# Mutating a nanobody against a ubiquitin-like domain

The target is a ubiquitin-like domain-containing protein from Rhabditina.

Target sequence: MDLNVIVYNKTRKLAGHSFKVAAPQAVTVAELKKLIEKTAGVPHALQCICYGSEQLEDSIRLEEIGVRSGYTIYSTPTLVEIPNLPNL

Starting nanobody, numbered sequentially along the chain: EVQLVESGGGLVQAGGSLGLSCSASGLTFSSYITGWYRQAPGKQREFVARILKSGRITYADTVKGRFTISRDNAKNTVYLQMNSLKPEDTAVYYCSSWLSPNDRYWGQGTLVTVSS

All structures and outcomes here are computed predictions, untested by experiment.

## Round 1: D103E

Does D103E, in the binder's CDR3 loop, help, hurt or make no difference?

Prediction: It is about neutral. Neither aspartate nor the longer glutamate keeps steady contact with the target. The starting design remains the template, the best so far, on which each mutation is made.

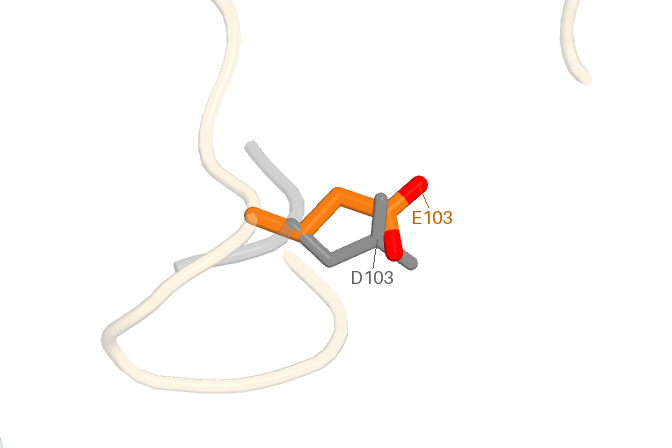
D103E, with no target residue near enough to draw; close-ups show old side chains in gray, new ones in orange and target residues in blue. Only one of the repeated predictions is pictured each time, with dashes for its possible hydrogen bonds; the text follows the consensus of the predictions, so the two can differ.

## Round 2: W98K and P101Y

True or false: W98K with P101Y, both in CDR3, would impair recognition of the target.

Prediction: True, modelled recognition suffers. Binder W98 rests against target E54, and binder P101 against target Y51 and G52. Lysine could in principle pair with glutamate, but the variant cannot be placed reliably. Either mutation could be responsible, and both are dropped.

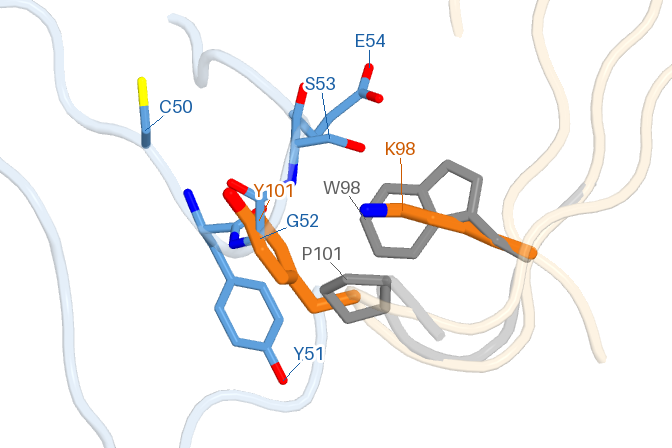
W98K and P101Y overlaid on the template's pose, near target Y51, G52 and E54.

## Round 3: I33L

Which way does I33L, in CDR1, shift affinity?

Prediction: Downward; affinity likely drops. Binder I33 makes a hydrophobic contact with target I65, whereas the leucine variant has no dependable placement. The two side chains differ only in branching, so shape probably matters here. I33 stays.

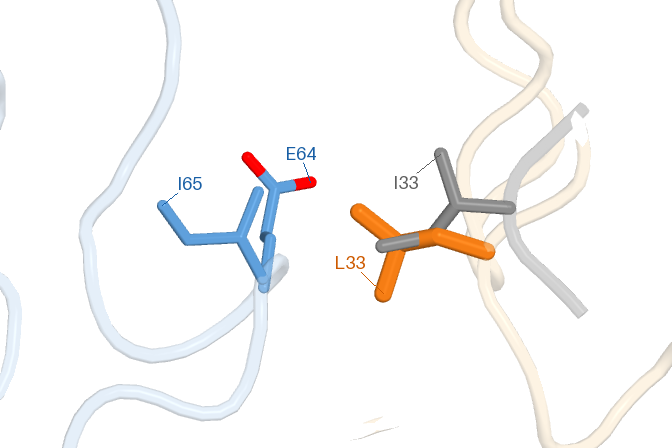
I33L beside target E64 and I65.

## Round 4: R104V

Should R104V, in CDR3, be a priority when choosing binders to make?

Prediction: No, expected binding falls. Binder R104 lies against target E54 and forms a salt bridge with it. Valine has neither the charge nor the reach, which may explain why its binding mode is uncertain. R104 stays.

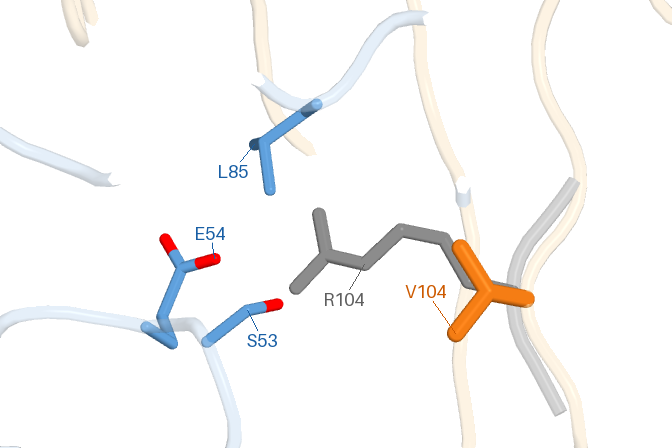
R104V superimposed on the template's pose, near target S53, E54 and L85.

## Round 5: R50K and P101M

Does a variant with R50K in CDR2 and P101M in CDR3 bind less well than the template?

Prediction: Yes, less well. Binder R50 forms salt bridges with target E54 and E57, while binder P101 touches target Y51 and G52. Lysine keeps the charge and methionine is nonpolar, yet no convincing complex emerges. The blame cannot be divided, and neither mutation is kept.

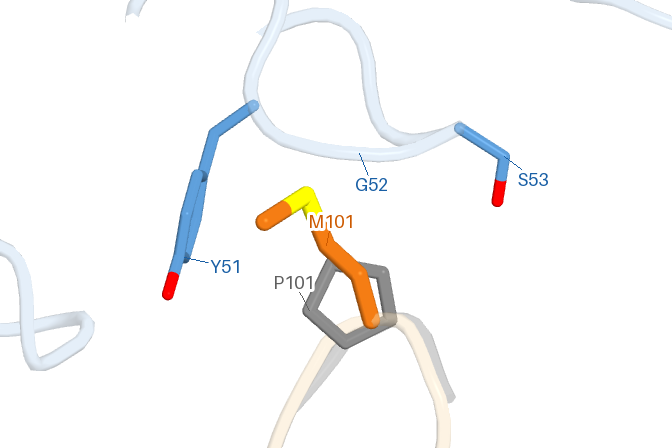
P101M laid onto the template's pose, near target Y51, G52 and S53.

## Round 6: P101A and R104Y

How would you rate P101A with R104Y: helpful, harmful or neutral?

Prediction: Harmful. Alanine removes the rigid ring beside target Y51 and G52, and tyrosine removes the charge facing target E54. Either loss could account for the variant's uncertain placement. The template stands.

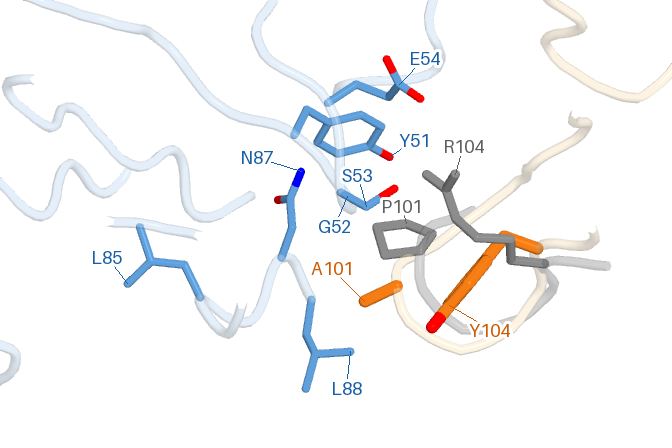
P101A and R104Y near target Y51, G52, E54 and L85.

## Round 7: S54R and R56F

S54R with R56F, both in CDR2, would impair recognition. Is that true?

Prediction: Yes, modelled recognition is impaired. Binder S54 only grazes target E64, but binder R56 forms a salt bridge with it and hydrogen-bonds to target S59. Phenylalanine can do neither, and the variant finds no settled position despite its new arginine. The two effects cannot be separated, and both mutations are discarded.

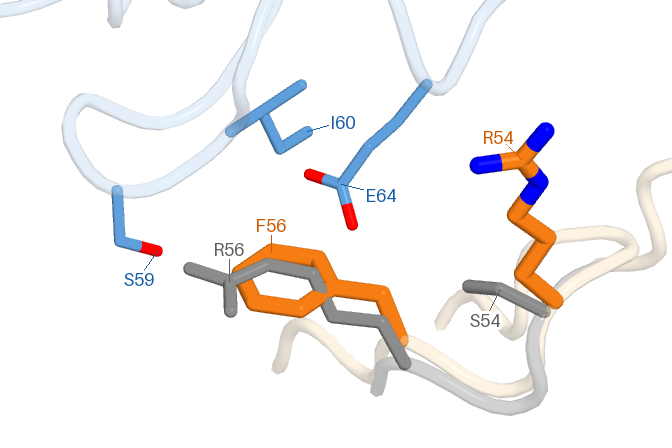
S54R and R56F overlaid on the template's pose, near target S59, I60 and E64.

## Round 8: R50Q and T58I

In which direction do R50Q and T58I, both in CDR2, move affinity?

Prediction: Affinity likely goes down. Binder T58 hydrogen-bonds to target E57 and touches target I60. Isoleucine lacks that hydroxyl, and glutamine cannot reproduce the two salt bridges of binder R50. The docking becomes unreliable, perhaps because target E57 loses both partners. Neither mutation is retained.

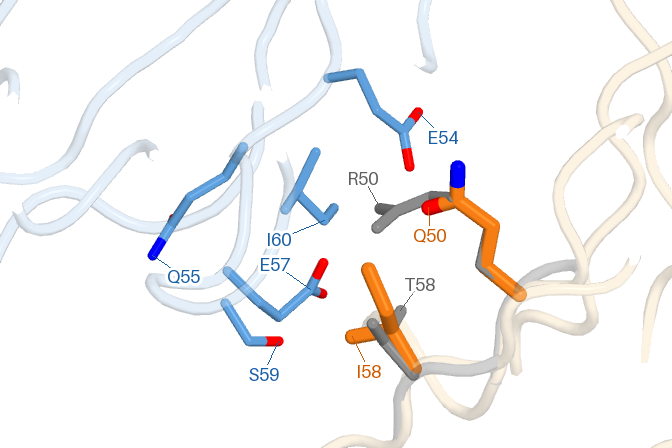
R50Q and T58I set on the template's pose, near target E54, E57 and I60.

## Round 9: I57L

Does I57L, in CDR2, deserve priority?

Prediction: Yes, expected binding rises. Neither side chain holds a steady target contact, so the cause is unclear and presumably indirect. Elsewhere, binder W98 reaches target I65 and binder N102 hydrogen-bonds to the backbone of target S53, while binder P101 leaves target G52. L57 joins the template.

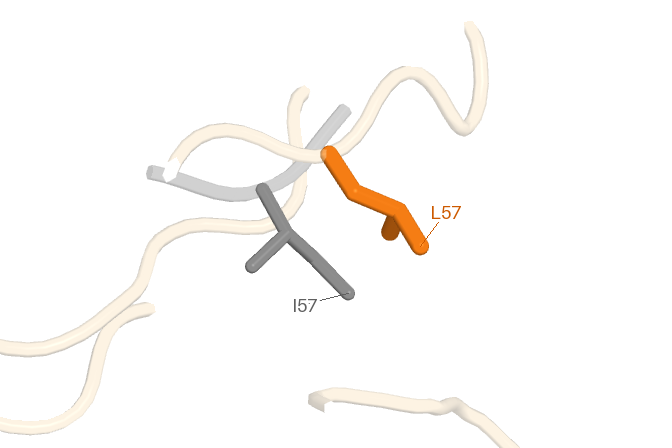
I57L, with no target residue close enough to show.

## Round 10: R50K

Does R50K alone bind less well than the template?

Prediction: Yes, far less well. Binder R50 now pairs with target E54 and E57, hydrogen-bonds to the backbone of target Q55 and touches target I65. With lysine, no trustworthy complex forms. Charge alone seems insufficient: arginine's broad guanidinium group can serve several partners at once. R50 stays.

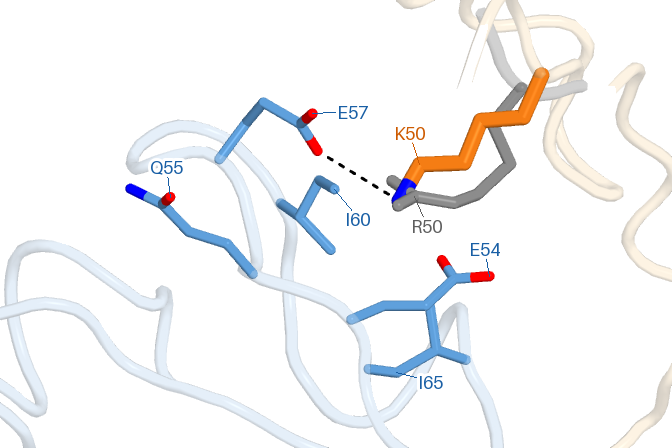
R50K among target E54, Q55, E57 and I65.

## Round 11: R56K

Is R56K, in CDR2, a help, a hindrance or neutral?

Prediction: Roughly neutral. Like arginine, lysine lies along target E64, forms a salt bridge with it and hydrogen-bonds to the backbone of target S59. This position apparently accepts either long, positive side chain. With nothing gained, the template keeps R56.

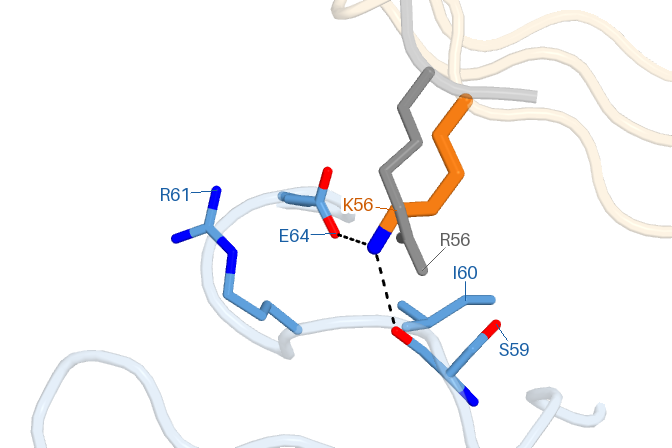
R56K near target S59, R61 and E64.

## Round 12: K53L

True or false: K53L, in CDR2, would impair recognition.

Prediction: False; modelled recognition improves. Binder K53 has no lasting contact, whereas leucine nestles against target E64, and their backbones hydrogen-bond. Binder S54 also gains a hydrogen bond to target E64, and binder L52 meets target I60. Leucine may seat the loop more closely, outweighing lost contacts from binder F47 to target E57 and from binder R50 to target E54. L53 is carried forward.

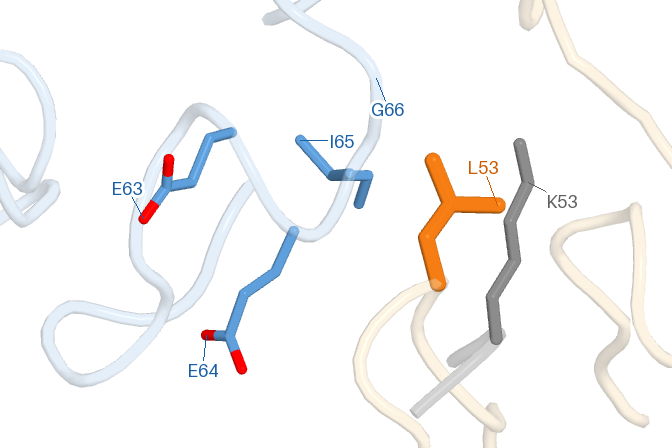
K53L beside target E63, E64, I65 and G66.

## Round 13: D103E

Which way does D103E shift affinity on this template?

Prediction: Neither way; affinity is likely about unchanged. Both side chains remain without a steady partner, and a hydrogen bond from the backbone of binder P101 to target S53 disappears at no evident cost. The template is unchanged.

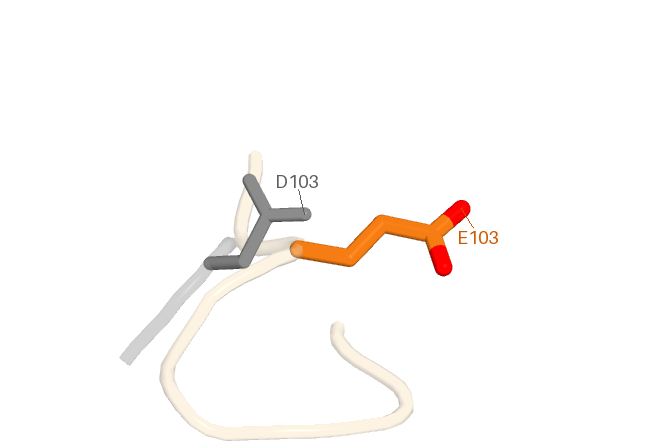
D103E, with the old binder laid onto the new pose and no target residue near enough to draw.

## Round 14: Y59H and S100Y

Should Y59H in CDR2 with S100Y in CDR3 be prioritized?

Prediction: Yes, expected binding increases. Binder S100 merely brushes target Y51, while the larger tyrosine covers target Y51 and G52 and hydrogen-bonds to target S53. Binder W98 also reaches target Y51 as binder P101 withdraws, and binder L53 meets target I65. Binder position 59 makes no steady contact before or after. The added aromatic surface is a plausible cause, but neither mutation is tried alone. Both enter the template.

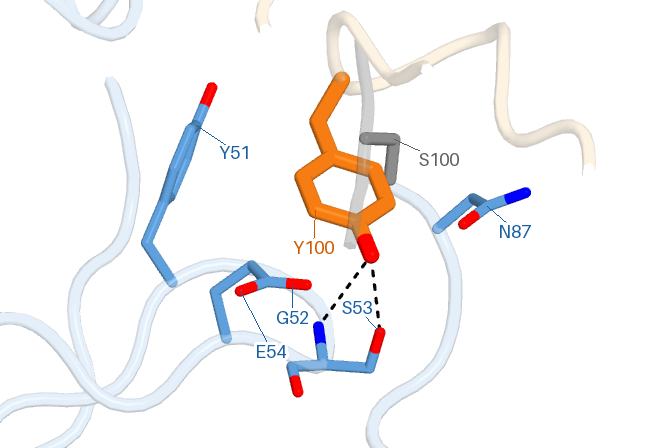
S100Y near target Y51, G52, S53 and E54.

## Round 15: R104F

Does the R104F variant bind less well than the template?

Prediction: Yes, much less well. Binder R104 has a salt bridge to target E54 and a hydrogen bond to target S53. Phenylalanine trades these for contact with target Y51 and L88, while binder Y100 moves toward target I65 and V67. As with valine and tyrosine here, the missing charge is the likely problem. R104 stays.

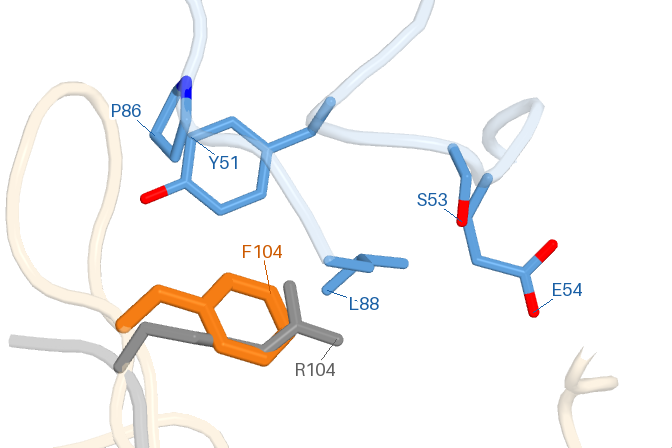
R104F near target Y51, S53, E54 and L88.

## Round 16: D103E

With the current template, does D103E help, hurt or do nothing?

Prediction: It helps. Where aspartate has no steady contact, the backbone of E103 hydrogen-bonds to target Y51, as does that of binder L99. Binder W98 gains target L56 and binder T58 hydrogen-bonds to target E57, while binder Y100 gives up target G52 and its bond to the backbone of target S53. The new side chain has no partner itself, so the benefit may come from loop shape, perhaps depending on the mutations from round 14. E103 is kept.

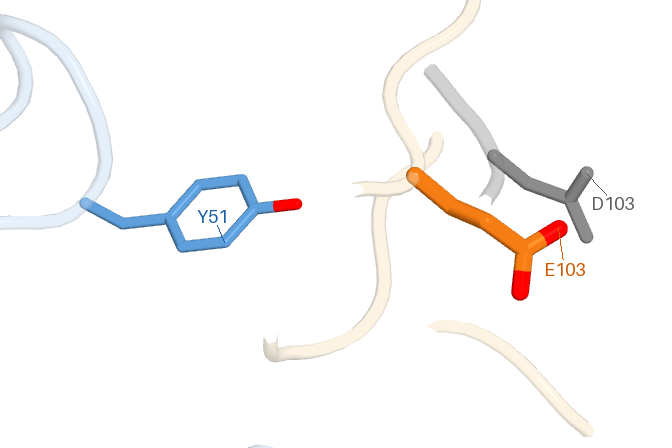
D103E beside target Y51.

## Round 17: W98Y

W98Y, in CDR3, would impair recognition. True?

Prediction: True, modelled recognition is severely impaired. Binder W98 spans target Y51, E54, L56 and I65. Tyrosine retains only Y51 of these, adding contact and a hydrogen bond with target G52. Binder L99 loses its bond to target Y51, and binder Y100 parts from target I65. Tryptophan's larger double ring seems to fill this patch and support its neighbors. W98 stays.

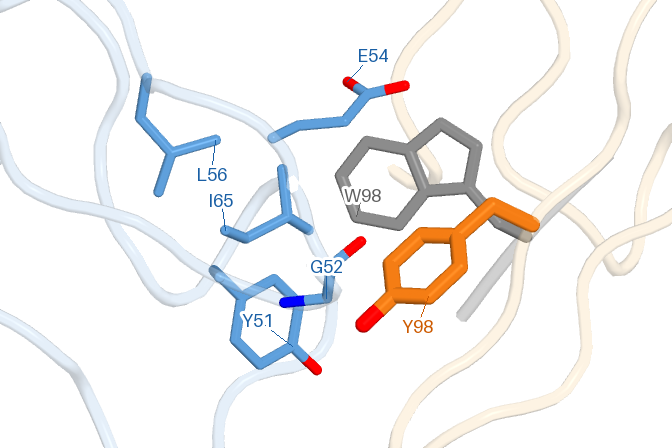
W98Y among target Y51, G52, E54, L56 and I65.

## Round 18: P101I

In which direction does P101I, in CDR3, shift affinity?

Prediction: Sharply downward. Binder P101 only skims target Y51, Y71 and L88. Isoleucine presses against target Y51, but the binder shifts. Despite some new contacts, binder W98 loses target Y51, binder L53 loses target I65, and binder T58 loses its hydrogen bond to target E57. Proline's rigidity may hold the loop in shape, consistent with every variant that replaces it faring worse. P101 stays.

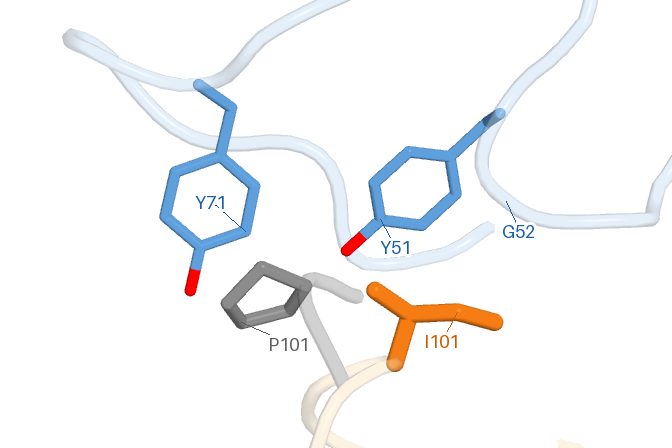
P101I near target Y51, G52 and Y71.

## What the predictions favor

The best design comes from round 16 and carries K53L, I57L, Y59H, S100Y and D103E. It is predicted to bind far better than the start, with a confidently modelled interface.

Final sequence: EVQLVESGGGLVQAGGSLGLSCSASGLTFSSYITGWYRQAPGKQREFVARILLSGRLTHADTVKGRFTISRDNAKNTVYLQMNSLKPEDTAVYYCSSWLYPNERYWGQGTLVTVSS

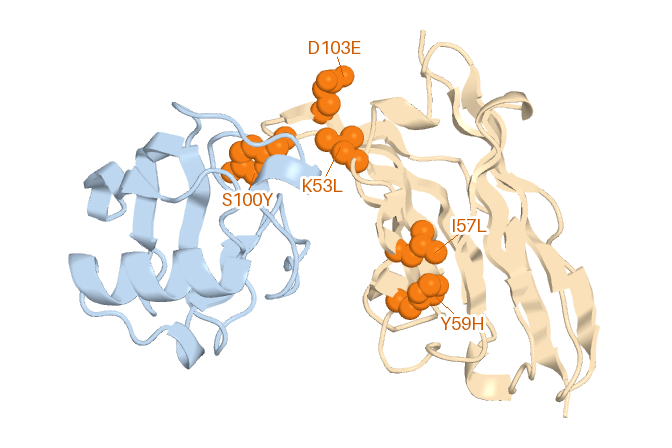
The final complex, with the target pale blue, the binder pale orange and side chains that differ from the start as orange spheres.

The predictions favor positive charge facing the target's glutamates. Binder R50 pairs with target E54 and E57, and R104 with target E54, while either arginine or lysine at binder position 56 serves target E64. Binder hydroxyls add hydrogen bonds: Y37 to target E54, T58 to target E57 and S54 to target E64.

They also favor well-fitted hydrophobic and aromatic side chains around target I65 and Y51. Binder I33, L53, W98 and Y100 converge on I65, with Y100 extending over target V67, Y71 and I73. Target Y51 meets both aromatic rings and hydrogen-bonds to the CDR3 backbone at binder L99, N102 and E103.

The changes to avoid are removing the charge at binder position 104, replacing P101, and the seemingly conservative swaps I33L, R50K and W98Y. Here, side-chain shape and loop conformation appear to matter alongside chemical class.